# Mutating a nanobody against a Pseudomonas HEPN domain-containing protein

Target, the HEPN domain-containing protein: MLLRTRSAIDECELHLNDSGAWNTEVESYLTQYILVILCADVQQTVYKLLDARISDSKSKDLGLKSFAYSMGVRCLRSFVKSELSKFLALFGDDVRESFNARLDDRVVTTYNNAVSKRHDVAHNSGVTTTFRELSDIYLSAVTILQAMDASLNRVGAGE

Starting nanobody, numbered sequentially: QVQLVESGGGLVQAGGSLRLSCTASGRYFRALNMAWFRQAPGKERDRVSAISAGGKDTWYHDSVKGRFTISRDNAKNTVYLQMNSLKPEDTAVYYCAASFDLSARRESDYDYWGQGTQVTVSS

Every structure and outcome here is a computed prediction, with no binding measurements involved.

## Round 1: serine in place of Arg27, asparagine in place of Tyr28

What do two smaller residues do in CDR1?

Result: Predicted binding is far weaker, and no reliable pose emerges. In the starting design, our first template, Arg27 forms salt bridges with target Asp10 and Glu13 and a hydrogen bond to Ser135. Tyr28 rests against target Arg6 and Tyr138 and hydrogen-bonds to Asp10. Either loss could matter.

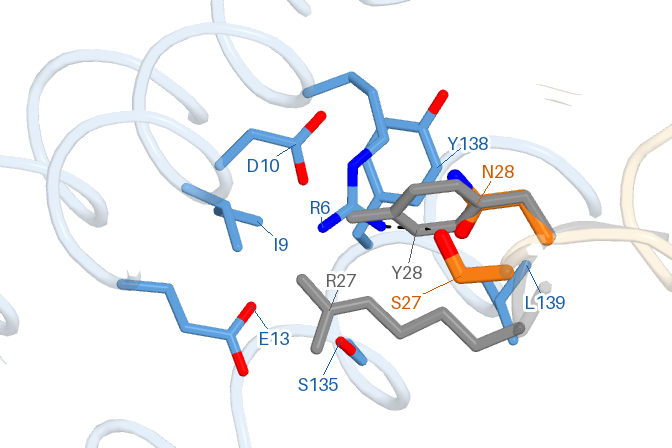
Ser27 and Asn28 near target Arg6, Asp10, Glu13 and Tyr138, with old side chains gray, new ones orange and target residues blue. The close-ups each come from a single predicted structure, whose polar contacts are dashed; some don't hold up in repeat predictions, and the text doesn't count them.

## Round 2: arginine in place of Tyr28

How does a positive charge fare here?

Result: This mutation is expected to reduce affinity sharply, leaving the pose uncertain. Arginine could in principle pair with target Asp10, but it probably replaces the ring's packing poorly and may repel target Arg6.

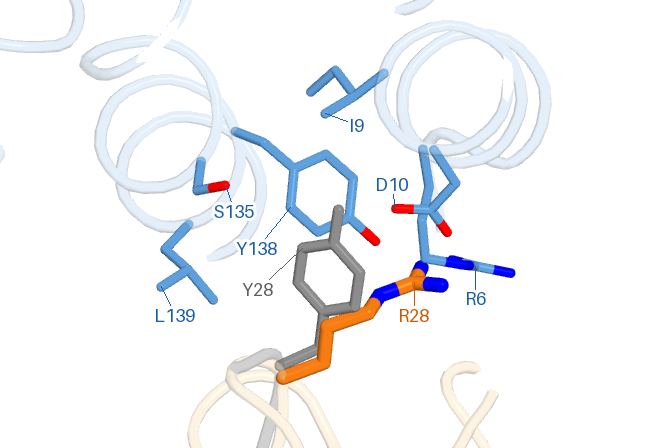
Arg28, laid onto the template's pose, near target Arg6, Asp10 and Tyr138.

## Round 3: tyrosine in place of Arg27, glutamate in place of Phe100

What if CDR1 gains a ring and CDR3 an acid?

Result: Predicted binding falls steeply, with no dependable placement. The pair removes both the charge behind Arg27's salt bridges and the Phe100 ring that lies against target Met1 and Arg6.

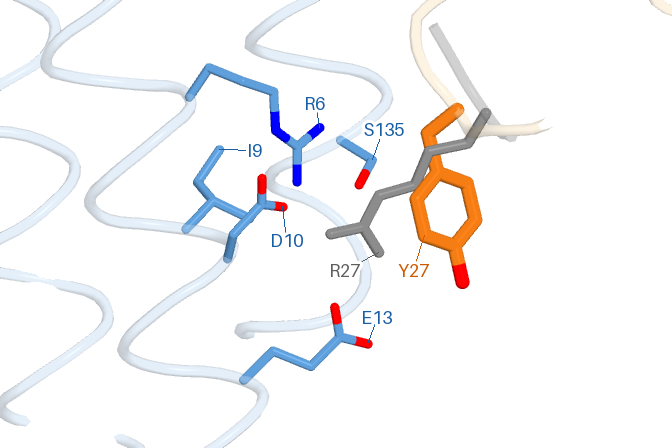
Tyr27 near target Asp10, Glu13 and Ser135.

## Round 4: aspartate in place of Ala50, glycine in place of Phe100

How do these CDR2 and CDR3 mutations combine?

Result: They are predicted to diminish binding greatly, and the model cannot settle on a pose. Ala50 only grazes target Ala157, so losing Phe100's packing is a tempting explanation, though the added charge could also be costly.

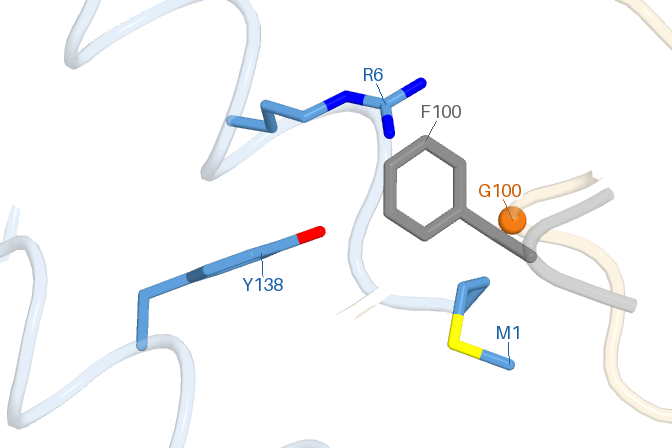
Gly100 near target Met1, Arg6 and Tyr138.

## Round 5: phenylalanine in place of Tyr28, threonine in place of Phe100

What happens when one position loses a hydroxyl and another gains one?

Result: Expected affinity is much lower, again without a trustworthy pose. Phe28 cannot offer tyrosine's side-chain hydrogen bond to target Asp10, and Thr100 has less surface for target Met1 and Arg6.

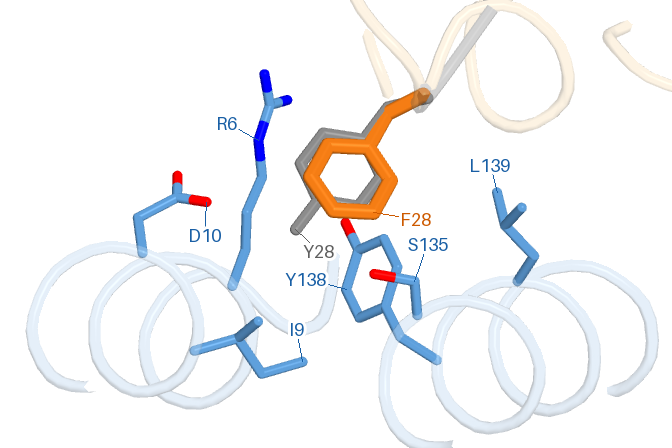
Phe28 near target Arg6, Asp10 and Tyr138.

## Round 6: tryptophan in place of Tyr28

How does a larger ring fare in CDR1?

Result: Predicted binding is stronger, and this design becomes the template. Trp28 keeps the contacts with target Arg6 and Tyr138 and the hydrogen bond to Asp10, while adding packing against Ile9, Asp10 and Ser135. A broader ring that still donates a hydrogen bond seems to fill this site better.

Elsewhere, binder Ala31 gains contact with target Tyr138 but loses its backbone hydrogen bond to Gln146. Binder Leu102 reaches target Gln146, and Phe100 leaves Met1.

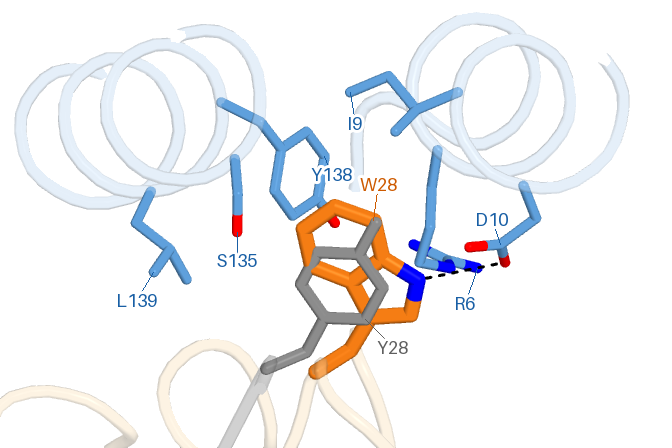
Trp28 among target Arg6, Ile9, Asp10, Ser135 and Tyr138.

## Round 7: threonine in place of Gly54, phenylalanine in place of Lys56

What do these two mutations do in CDR2?

Result: Together they are expected to enhance affinity, and both join the template. Phe56 trades lysine's hydrogen bond to the backbone of target Arg102 for packing on Ala101 and Arg102. Thr54 brushes target Thr143, where glycine had no lasting contact. A ring may suit an arginine neighbor better than another positive charge does, but neither mutation is tested alone.

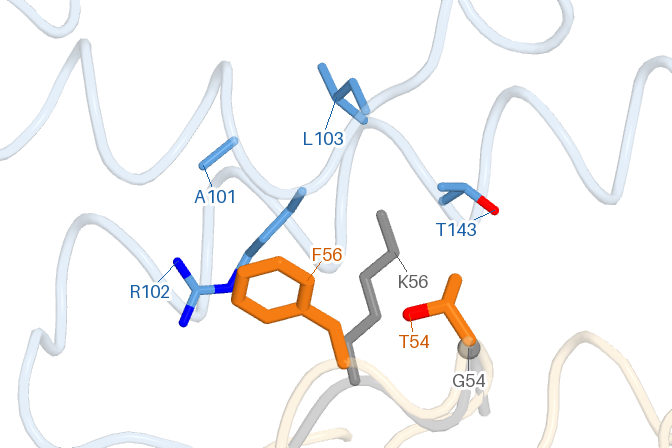
Thr54 and Phe56 near target Ala101, Arg102 and Thr143.

## Round 8: leucine in place of Arg27

How does a hydrophobic side chain fare here?

Result: Predicted binding is weaker. The salt bridges to target Asp10 and Glu13 disappear, and leucine only skims Glu13 and Ser135. This lone mutation suggests that the acidic patch prefers a positive partner.

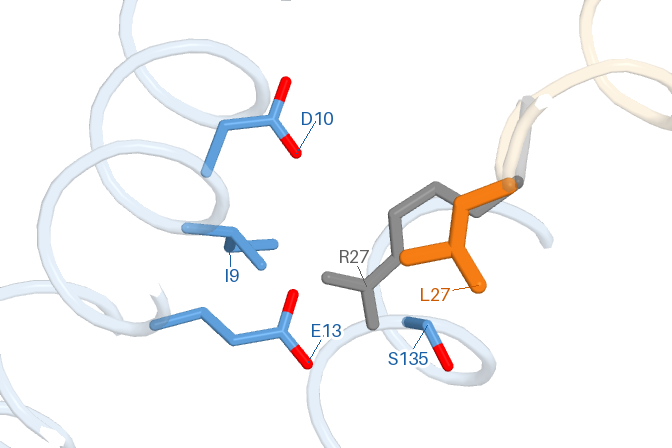
Leu27 near target Asp10, Glu13 and Ser135.

## Round 9: tyrosine in place of Arg27, histidine in place of Arg105

What if rings replace arginines in CDR1 and CDR3?

Result: A large drop in affinity is predicted. Tyr27 packs against and hydrogen-bonds to target Ser135, but the salt bridges are gone. His105 gives up arginine's contacts with target Gly158 and Glu159, and binder Ala31 slips off Val142.

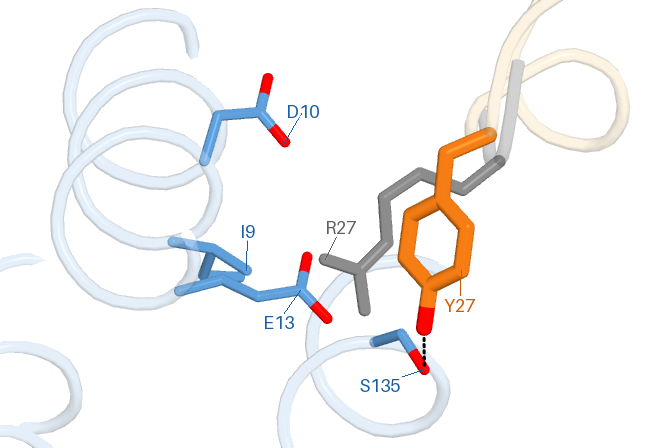
Tyr27 near target Asp10, Glu13 and Ser135.

## Round 10: leucine in place of Ala31

What does extra bulk do at this CDR1 position?

Result: It is predicted to diminish binding severely, and no convincing pose remains. In the current template, Ala31 nestles against target Tyr138 and Val142, its backbone again hydrogen-bonded to Gln146. Leucine is probably too large for that space.

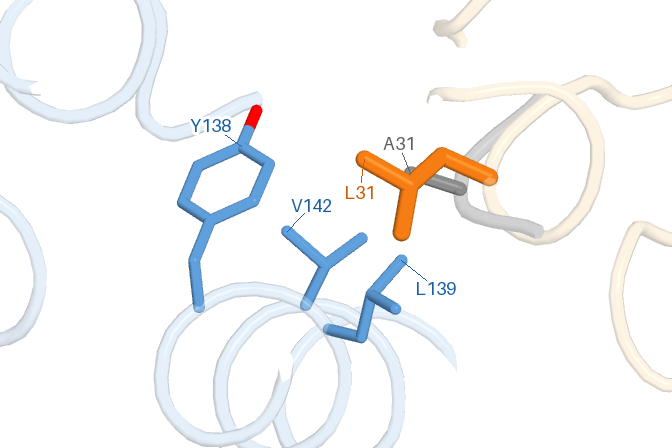
Leu31 near target Tyr138, Leu139 and Val142.

## Round 11: tyrosine in place of Arg27, phenylalanine in place of Leu102

How do new aromatics in CDR1 and CDR3 combine?

Result: Predicted binding is much weaker. Phe102 retains leucine's contacts with target Gln146 and Ala150 and adds Asp149 and Gly156. However, Tyr27 again swaps the salt bridges for contact with target Ser135, and binder Ala31 loses Val142. The extra packing evidently does not compensate.

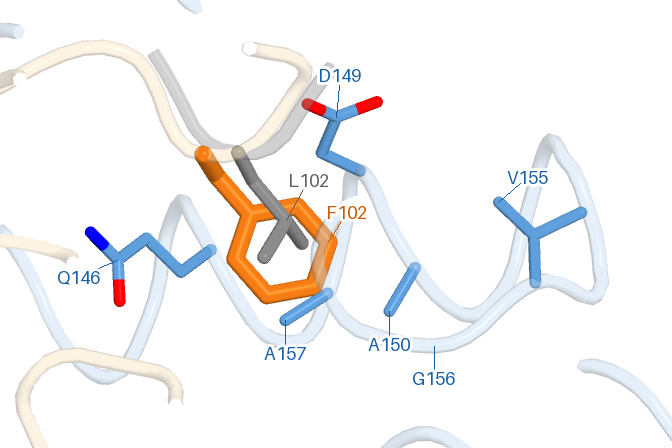
Phe102 near target Gln146, Asp149, Ala150 and Gly156.

## Round 12: tyrosine in place of both Arg27 and Phe56

What do tyrosines do in CDR1 and CDR2?

Result: The pair is expected to reduce affinity. Tyr56 lies against target Ala101 and Arg102 as phenylalanine did, while Tyr27 merely rests on Ser135. The missing salt bridges are the likelier cause, despite added packing from binder Ala50 and Trp59 on target Ala157, and from Thr54 on Thr143.

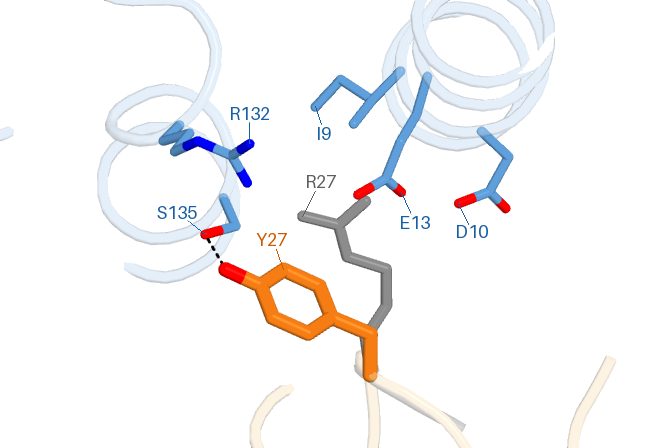
Tyr27 near target Asp10, Glu13 and Ser135.

## Round 13: serine in place of Ala53, proline in place of Ala104

How do a CDR2 hydroxyl and a CDR3 proline fare?

Result: They are predicted to boost binding, and both enter the template. Ser53 hydrogen-bonds to target Gln146, which alanine only grazed, and binder Asn33 now does so too. Pro104 gives up a faint contact with target Ala157 but may stiffen the loop.

Binder Thr54 settles against target Thr143, Leu102 gains Met1 while losing Ala150, and binder Asp101 no longer sits near the like-charged target Asp149. The credit cannot be divided between the two mutations.

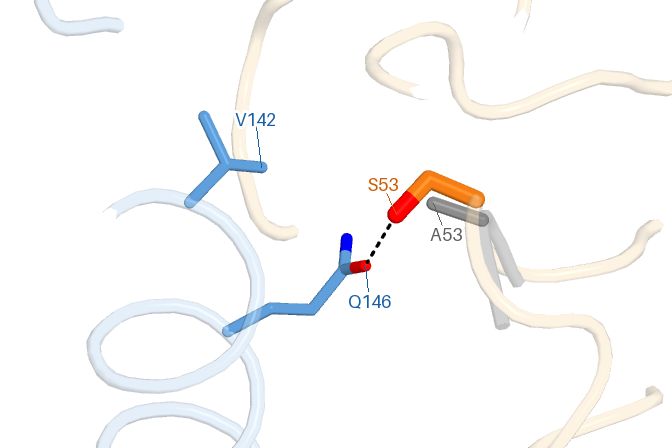
Ser53 near target Val142 and Gln146.

## Round 14: leucine in place of Arg27, tryptophan in place of Leu102

What do these hydrophobic mutations do in CDR1 and CDR3?

Result: Expected affinity falls substantially. Leu27 forfeits the salt bridges. Trp102 keeps leucine's contacts with target Met1, Leu145, Gln146 and Asp149 but exchanges Leu49 for Thr45. A new salt bridge from binder Arg30 to target Asp136 is not enough. Leu27 already hurt alone on an earlier template, so tryptophan's share is unclear.

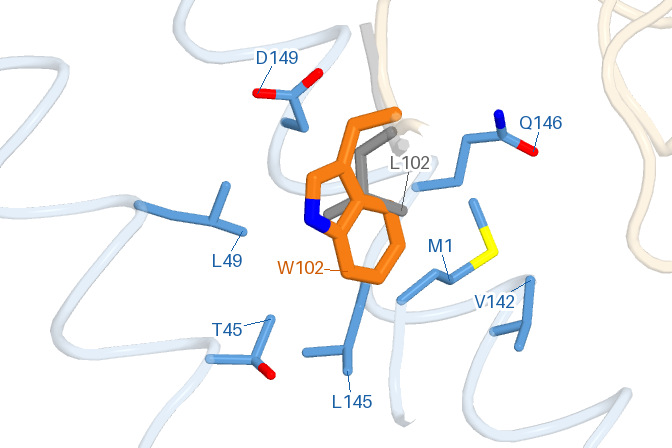
Trp102 among target Met1, Thr45, Leu49, Leu145 and Gln146.

## Round 15: isoleucine in place of Phe56, glycine in place of Asp57

How does CDR2 respond to two smaller residues?

Result: Predicted binding is far weaker. Phe56's packing on target Ala101 and Arg102 dwindles to a glancing contact with Arg102, and Gly57 loses aspartate's salt bridge to that same arginine. Both holds on it suffer at once.

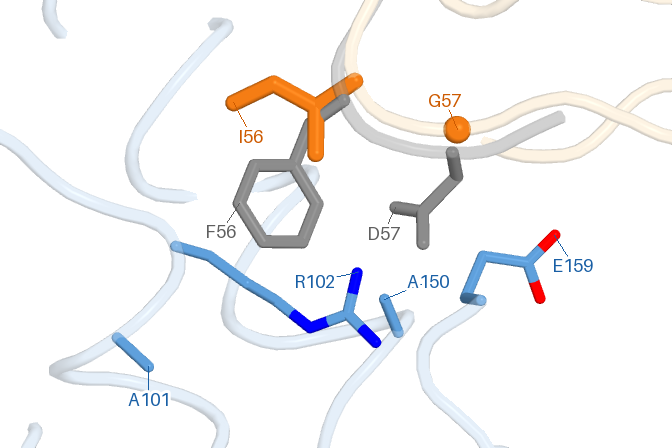
Ile56 and Gly57 near target Ala101 and Arg102.

## What the target wants

The best design comes from round 13 and carries Trp28, Ser53, Thr54, Phe56 and Pro104. Its interface is modelled with confidence, and its predicted binding is far stronger than the starting nanobody's.

Final sequence: QVQLVESGGGLVQAGGSLRLSCTASGRWFRALNMAWFRQAPGKERDRVSAISSTGFDTWYHDSVKGRFTISRDNAKNTVYLQMNSLKPEDTAVYYCAASFDLSPRRESDYDYWGQGTQVTVSS

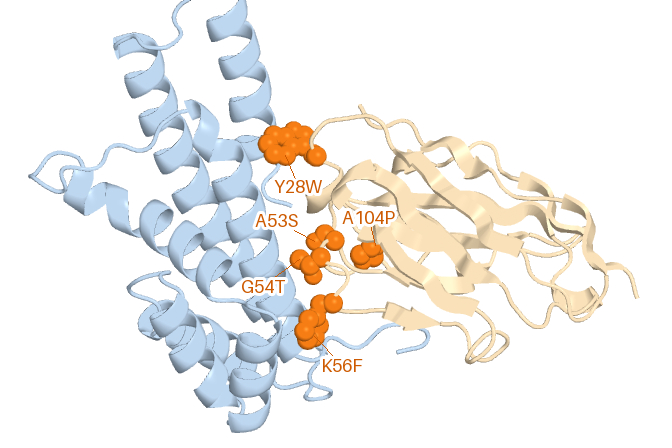
The final complex, with the target pale blue, the binder pale orange and the mutated side chains as orange spheres.

In CDR1, the predictions favor arginine at 27 for target Asp10 and Glu13, tryptophan at 28 to cover Arg6, Ile9 and Tyr138 while hydrogen-bonding to Asp10, and a small residue at 31 against Tyr138 and Val142.

With less certainty, since these positions never change alone, they favor a ring at 56 and an acid at 57 around target Arg102, serine at 53 joining Asn33 on target Gln146, and threonine at 54 against Thr143. In CDR3, they support keeping Phe100 on target Arg6 and Leu102 against target Met1, Leu49 and Leu145.

The predictions argue against removing the charge at 27, putting arginine at 28, enlarging Ala31, or stripping positions 56 and 57 of their hold on target Arg102. Added packing elsewhere never makes up for losing Arg27.